Design review of a minibinder against a HutD family protein

The target is a HutD family protein from Phenylobacterium sp., and the sequence used here may represent one domain of it. The binding site is a patch of strands and adjoining loops, rich in acidic side chains.

Target sequence: MTLSVLRAADRAAVPWKNGGGVTREIAAWPPGSGFDDFAWRISMAEVREDGPFSSFPGIDRVLTVLEGALRLTVQDAGVFDLSPCSAPLAFDGAALTSAQLTAGPVLDLNVMTRRGAAIARVDRVTSHLDLPPMAAACLVFALADGVEVHSAGEFHQLDRYDGVLSRTVASVEASAEAQAIVVWLTISDTRA

The starting design is a 63-residue minibinder: MTKDEAKKIVRDAINTYLTGLEKVKQALEEFGALTPEAKKAIDELKEAGRKLYRASRKAIDEA

Backbone model:
């Protein structure tokens, strides 16, 4: 996996069929994969109306609210009031899930992994972070201008919602005013 | 020149500046010559570059 700088300005918007929102893919693995065969997929969604989320059998989801606020109802898991101050919420993609916008429209970051193929961990970073030399692939995702990533001997200054996807991230410079999300991505070998 | 074009130029220049300072640091480390004084100077120059980046971005946004 080579280093990729994924600028927010380059993302294609895909409106939902029902008109209730827009999705922008950030990255997916393997390259060229679709909904039926990705191991992991990271996207942003703008949610404009109350309503159901699509069901994704066999998929784990981690949802982070970036702008606005919503109440997420997840069958057999509960009701969660989510805002930019909330921790990322992990839930089963197969669960019947619906949203009520409490302040919005809402912009969220959605991390999906196919169970048995990949695992993701999502952390908020508010200060300098050194990453271990054998770190898994990760996406560093800026929540504001002013995040800096050191990877593969290069420095990359990120604008809000830009990302860097790499296996060789050495450090992230973030602050209380310029926070980042780090998504750790491990491909699982489930062959017997 | 658009604001986006100006921002890209400044970003690329600061990225190059910081990368160059890291190369100096690595060369000194390889030769066993990275003294505390040299490390402090490199760290100060990196911070100066970051300050310039932030100031330049603010100036572009406000123009």
């Amino acid at each position: 996996m080579t280093l990729s700088v994924l600028r927010a300005a380059d993302r294609a918007a895909v409106p939902w069929k029902n008109g209730g929102g827009v999705t922008r893919e950030i990255a997916a693995w393997p390259p060229g994969s679709g909904f039926d065969d990705f191991a992991w997929r990271i996207s942003m969604a703008e949610v404009r109306e109350d309503g159901p989320f699509s069901s994704f059998p066999g998929i784990d989801r981690v949802l982070t609210v970036l702008e606005g606020a919503l109440r997420l109802t997840v069958q057999d898991a509960g009701v969660f009031d989510l805002s930019p101050c909330s921790a990322p919420l992990a839930f089963d993609g197969a669960a019947l899930t619906s949203a009520q916008l409490t302040a919005g429209p809402v912009l969220d970051l959605n991390v999906m992994t196919r169970r048995g193929a990949a695992i993701a961990r999502v952390d908020r970073v508010t200060s300098h972070l050194d990453l271990p030399p054998m770190a898994a692939a990760c996406l560093v995702f800026a929540l504001a201008d002013g995040v800096e990533v050191h990877s593969a001997g290069e420095f990359h200054q990120l604008d809000r919602y830009d990302g860097v996807l790499s296996r060789t991230v050495a450090s992230v410079e973030a602050s209380a005013e310029a926070q980042a999300i780090v998504v750790w991505l491990t491909i699982s070998d489930t062959r017997a | 020149m658009t604001k986006d074009e100006a921002k890209k130029i400044v970003r690329d220049a600061i990225n190059t500046y910081l990368t160059g300072l890291e190369k100096v640091k690595q060369a000194l480390e390889e030769f066993g010559a990275l003294t505390p004084e040299a490390k402090k100077a490199i760290d100060e120059l990196k911070e100066a570059g970051r300050k310039l980046y932030r100031a330049s971005r603010k100036a572009i946004d406000e123009a």

All structures and binding effects described here are predicted by computation, and none has been measured experimentally.

In the starting model, helix 1 of the binder places Asn15, Leu18 and Glu22 against target Phe155, with Glu22 also touching target His150. Binder Asn15 and Thr19 hydrogen-bond to the backbone of Phe155, while binder Arg11 lies against target Arg7 and Gln157 and forms a salt bridge with Asp159. From helix 2, Arg50 pairs with target Glu148, Tyr53 rests on target Gln157, and Arg57 pairs with target Asp145 and Asp159. Each variant is compared with its parent, the best design up to that point.

N15G, in helix 1, is expected to give a much stronger binder. The mutation gives up the asparagine's hydrogen bond and packing with target Phe155, and glycine only grazes Phe155 and Gln157. Elsewhere, however, binder Glu22 gains contact with target Gly153, and binder Lys46 with Phe155. A plausible inference is that removing the side chain lets both helices settle better against the target, which outweighs the lost bond and glycine's usual cost to a helix. This variant becomes the parent.

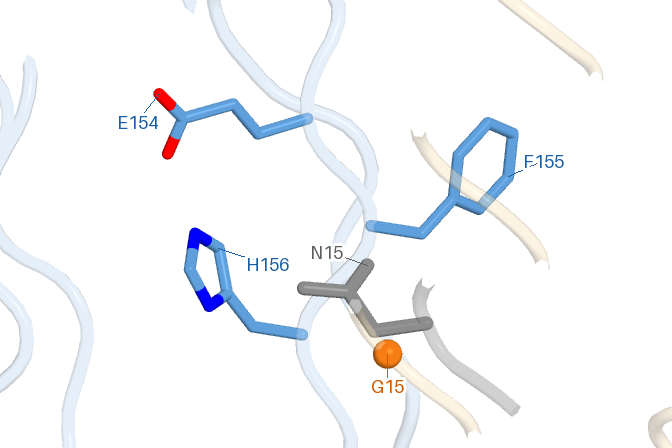
N15G is shown with the old side chain in gray, the new residue in orange, and target Glu154, Phe155 and His156 in blue. Dashes in these pictures mark polar contacts in a single prediction; the text counts only contacts that most of the models share.

With L18M, the modelled interaction gets much weaker. Leucine and methionine both lie against target Phe155 from helix 1, and the variant adds contacts from binder Ile14 to target Gln157 and from binder Arg50 to target Glu173. These contacts do not explain the loss, though branched leucine may fit the ring better than the longer, more flexible methionine. Leu18 stays.

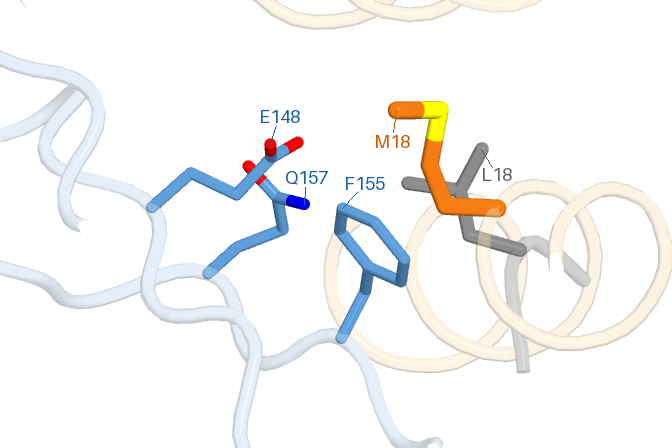
L18M is shown with target Glu148, Phe155 and Gln157.

R11A, also in helix 1, is computed to be strongly unfavorable. Arginine forms a salt bridge with target Asp159 and lies along target Arg7 and Gln157, all of which alanine scarcely reaches. Binder Lys8 picks up contact with target Arg7 and a salt bridge with target Asp10, and binder Ile14 meets Gln157, but binder Lys46 leaves target Phe155. Arg11 apparently contributes more than it pays for sitting near the positive charge of Arg7, and it is retained.

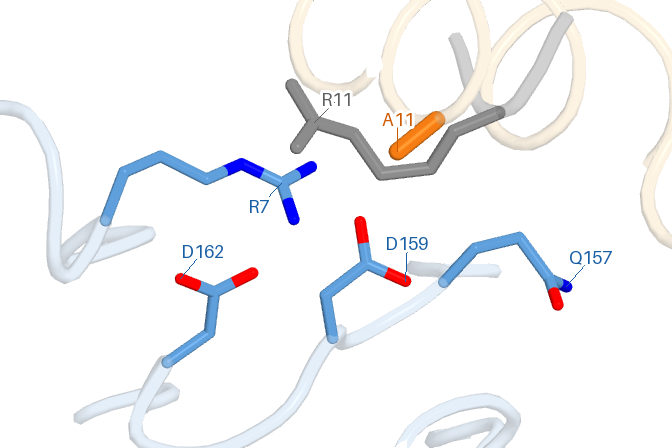
R11A is shown with target Arg7, Gln157, Asp159 and Asp162.

Q26N leaves the modelled interaction essentially unchanged. The glutamine, farther along helix 1, only brushes target Gly153, and the shorter asparagine makes no lasting contact. A hydrogen bond appears between binder Glu22 and target His150 without a net benefit. The position seems peripheral, and the parent keeps Gln26.

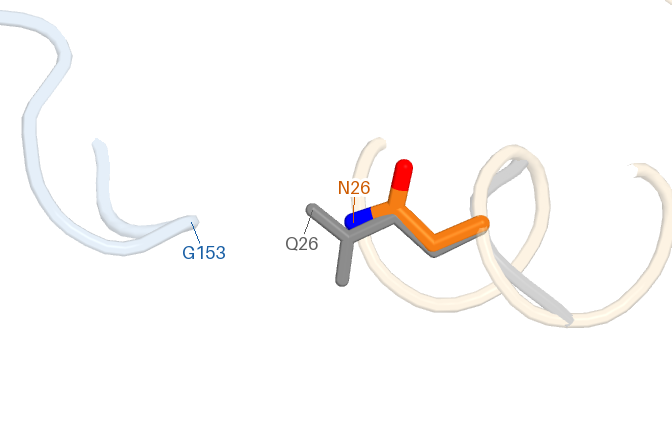
Q26N is shown with target Gly153.

The G15R variant is expected to be a much weaker binder. Where glycine sits lightly against target Phe155 and Gln157, arginine introduces a long, charged side chain, and the binder can no longer be placed reliably on the target. Crowding is a reasonable guess, but there are no dependable contacts to confirm it. The mutation is dropped.

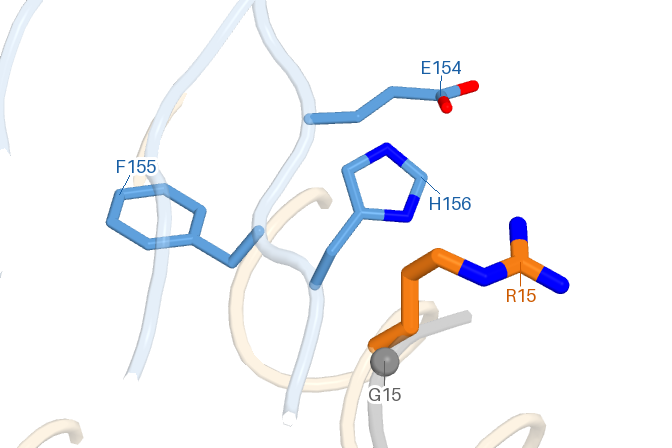
G15R is shown with target Glu154, Phe155 and His156.

G15E, at the same position, is computed to be unfavorable. Glutamate makes contacts that glycine cannot: a salt bridge with target Arg7, packing against Phe155 and His156, and a hydrogen bond to the backbone of Gln157. These may repay part of the cost of fitting a side chain here, which would explain why it fares less badly than arginine. A richer set of contacts need not mean stronger predicted binding, and Gly15 stays.

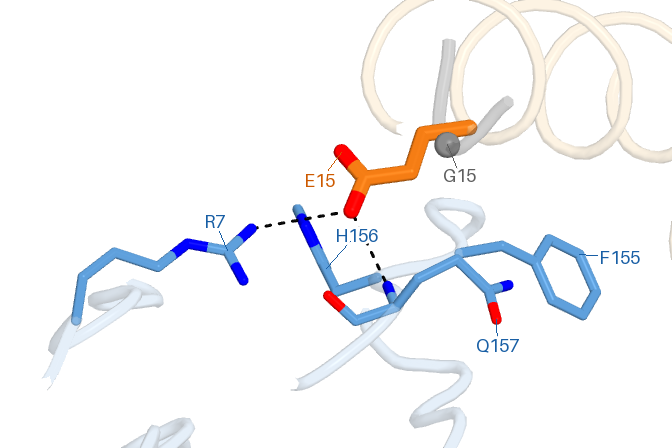
G15E is shown with target Arg7, Phe155, His156 and Gln157.

Y53H, in helix 2, makes the modelled interaction weaker. Both rings rest on target Gln157, and binder Ile14 also gains contact with that residue, so no lost partner accounts for the result. The larger tyrosine ring may cover the glutamine more effectively than the smaller, more polar histidine. The parent keeps Tyr53.

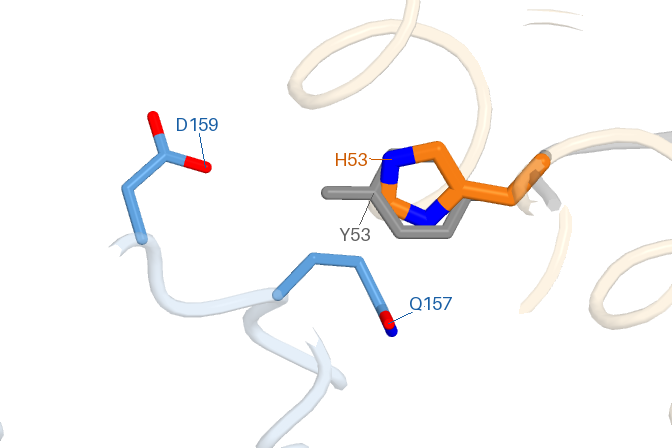
Y53H is shown with target Gln157 and Asp159.

With T19Y, the design is expected to be a far weaker binder. In the parent, this helix 1 threonine touches target Glu154 and hydrogen-bonds to the backbone of Phe155, whereas the variant has no well-defined bound arrangement. Tyrosine also has a hydroxyl, but carries it at the far end of a bulky ring, probably too far out for so close an approach to the target backbone. Thr19 is retained.

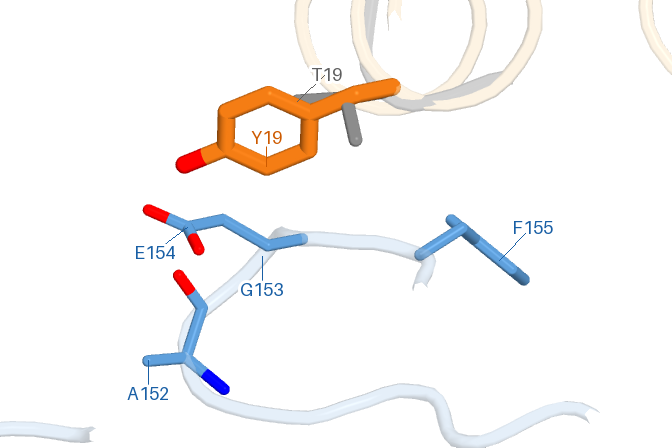
The T19Y variant is laid onto the parent's pose, with target Ala152, Gly153, Glu154 and Phe155 drawn.

K46N is computed to be highly unfavorable. The lysine reaches from helix 2 to lie against target Phe155, a contact that appeared with N15G. With asparagine, the placement of the binder becomes uncertain. Lysine has a long hydrocarbon stem that can pack against an aromatic ring, and a short amide probably cannot stand in for it. Lys46 stays.

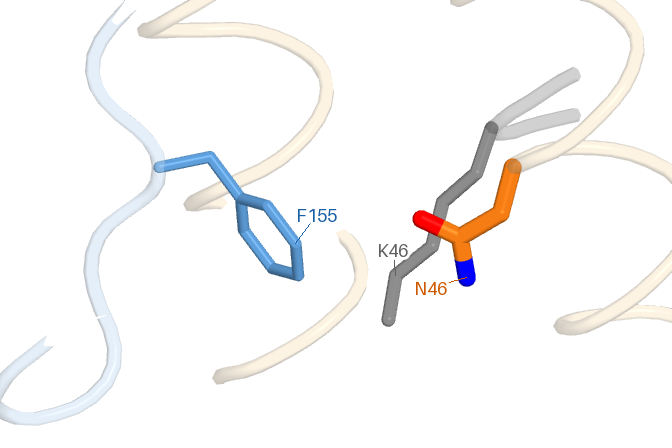
K46N is shown with target Phe155.

R57Y weakens the modelled interaction. The helix 2 arginine forms salt bridges with target Asp145 and Asp159, while tyrosine touches Asp145 and hydrogen-bonds to Asp159. Binder Lys7 takes up a salt bridge with Asp145, and binder Arg11 and Ile14 add packing against target Asp159 and Gln157, respectively. Even with these additions, a neutral ring seems to suit the acidic loops less well than a positive side chain, and the mutation is not kept.

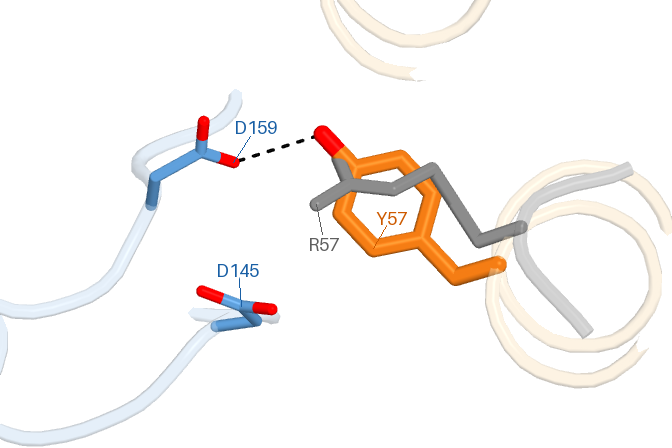
R57Y is shown with target Asp145 and Asp159.

L18K is expected to give a much weaker binder. It replaces the leucine lying against target Phe155 with a flexible, charged residue, and no trustworthy bound structure emerges. Taken with L18M, this suggests that the position depends on leucine's compact, branched shape as well as its nonpolar character. The parent is unchanged.

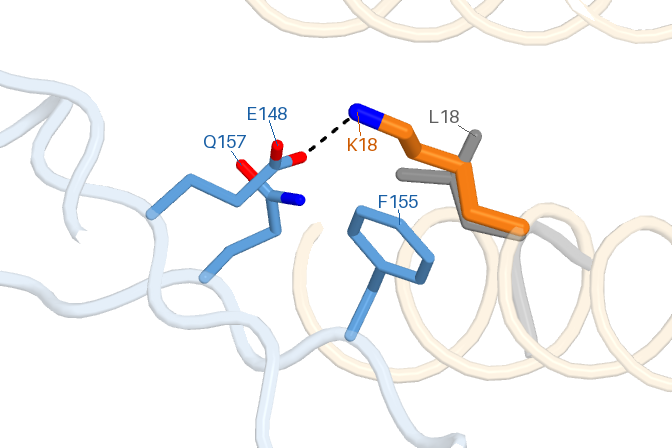
L18K is shown with target Glu148, Phe155 and Gln157.

For G15A, the modelled interaction gets much weaker. Alanine adds only a methyl group and, like glycine, makes just glancing contact with target Phe155, while the faint contact with Gln157 disappears. The contacts say little about so large an effect. Yet asparagine, arginine, glutamate and alanine all fare worse than glycine, which supports the inference that helix 1 sits best with no side chain here. Gly15 remains, despite alanine's greater preference for helices.

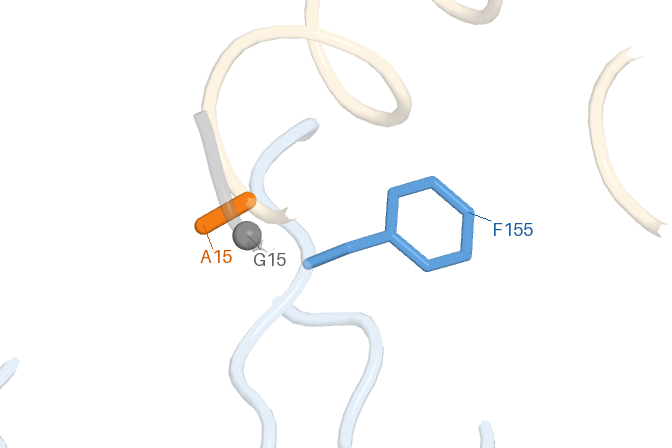
G15A is shown with target Phe155.

R11K is computed to be strongly unfavorable. Lysine keeps the contacts with target Arg7 and Gln157 and the salt bridge with Asp159, and it also pairs with Asp162. Binder Asp4 meets target Ala9, binder Ile14 meets Gln157, and binder Tyr53 hydrogen-bonds to Asp159, but binder Arg57 loses its salt bridge with target Asp145. That loss may contribute, although the contacts give no clear account. With alanine and lysine both disfavored, arginine's reach and broad guanidinium group seem to matter beyond its charge, and Arg11 stays.

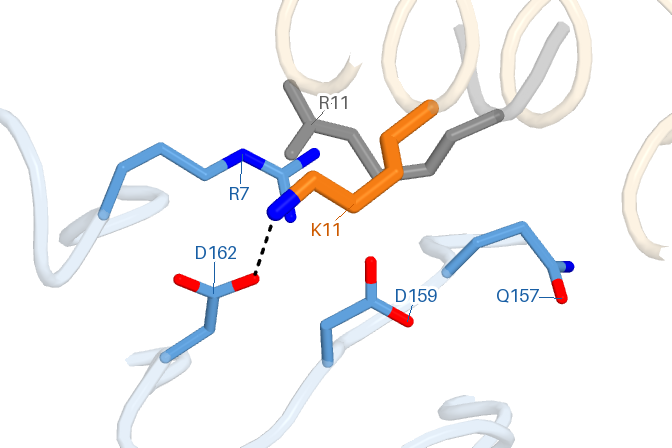
R11K is shown with target Arg7, Gln157, Asp159 and Asp162.

The T19Q variant is expected to be a far weaker binder. Threonine's contact with target Glu154 and hydrogen bond to the Phe155 backbone give way to a complex too uncertain to interpret. Glutamine, like tyrosine, can form hydrogen bonds but is longer than threonine, so both results point to a need for a short polar side chain. The parent keeps Thr19.

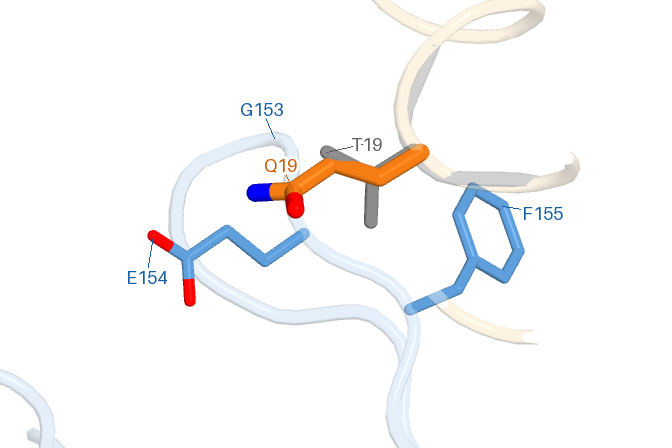
The T19Q variant is laid onto the parent's pose, with target Gly153, Glu154 and Phe155 drawn.

R50I makes the modelled interaction much weaker. Arginine at this helix 2 position forms a salt bridge with target Glu148, which the shorter, nonpolar isoleucine cannot supply, and the variant settles into no reliable binding mode. Leaving Glu148 without its charged partner is a likely cause. Arg50 is retained.

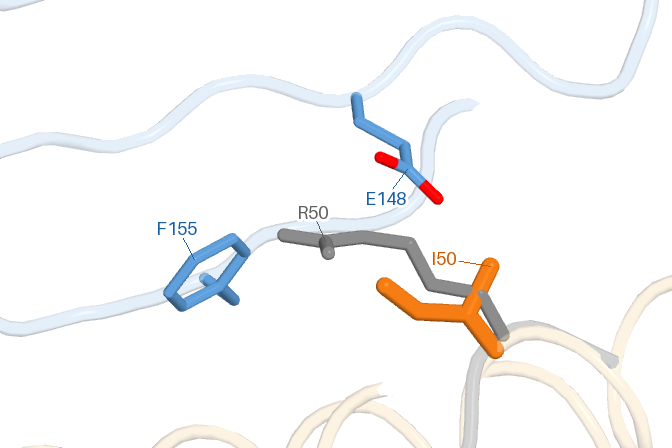
R50I is shown with target Glu148 and Phe155.

I14A, in helix 1, is computed to be favorable. Isoleucine and alanine both only skim target Gln157, so the contacts do not explain the gain. Less bulk beside binder Gly15 may ease the approach to the target, or alanine may steady the helix next to a glycine. Closer contact between Ile14 and Gln157 appears in several variants predicted to be weaker, which fits the first idea without proving it. The mutation is carried forward, making N15G+I14A the parent.

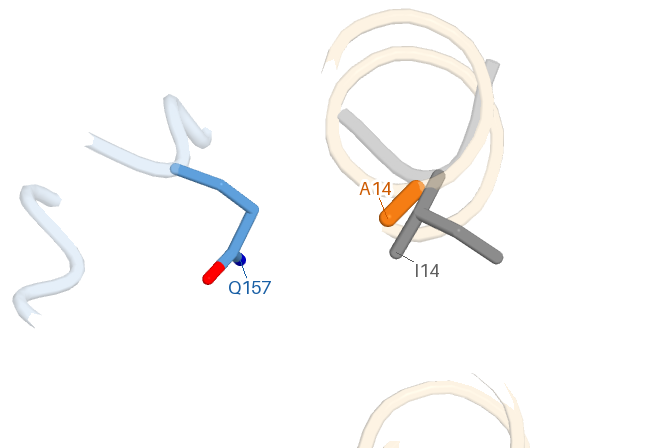
I14A is shown with target Gln157.

R54K is computed to be about neutral. Neither arginine nor lysine makes persistent contact with the target from this helix 2 position, and the charge is preserved, so the interface probably sees little difference. The parent keeps Arg54.

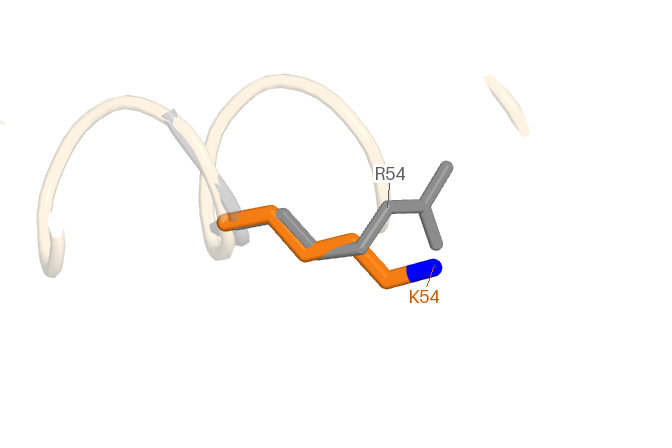
R54K is shown with no target residue near enough to be drawn.

The best design overall is N15G+I14A, which is expected to be a much stronger binder than the starting design and has a confidently predicted interface.

Final sequence: MTKDEAKKIVRDAAGTYLTGLEKVKQALEEFGALTPEAKKAIDELKEAGRKLYRASRKAIDEA

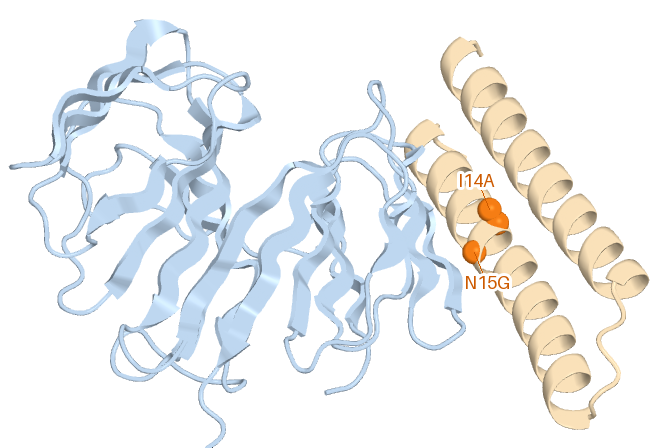
The whole final complex is shown with the target in pale blue, the binder in pale orange, and the changes N15G+I14A as orange spheres.

For this target, the predictions favor a binder that fits closely around Phe155 and supplies positive partners for the nearby acidic residues. Binder Leu18, Glu22 and Lys46 all lie against target Phe155, with a branched nonpolar side chain preferred at position 18 and the long lysine at position 46. Position 19 favors the short threonine, which touches target Glu154 and hydrogen-bonds to the Phe155 backbone, and position 53 favors tyrosine over histidine against target Gln157. Arginines carry most of the charge pairing, with binder Arg11 meeting target Asp159 and Asp162, Arg50 meeting Glu148, and Arg57 meeting Asp145 and Asp159. Binder Asp12 also pairs with target Arg7 in the final model, though neither Asp12 nor Glu22 has been tested by mutation.

The predictions also favor very little bulk where helix 1 passes target Phe155 and Gln157, with glycine at binder position 15 and alanine at position 14. They argue against adding a side chain at 15, lengthening 19, shortening 46 or removing the interface arginines, and even conservative exchanges such as L18M and R11K are costly in the models. The similar residues tried at binder positions 26 and 54 make little difference. New contacts alone are a poor guide here, since both predicted improvements come from making a residue smaller.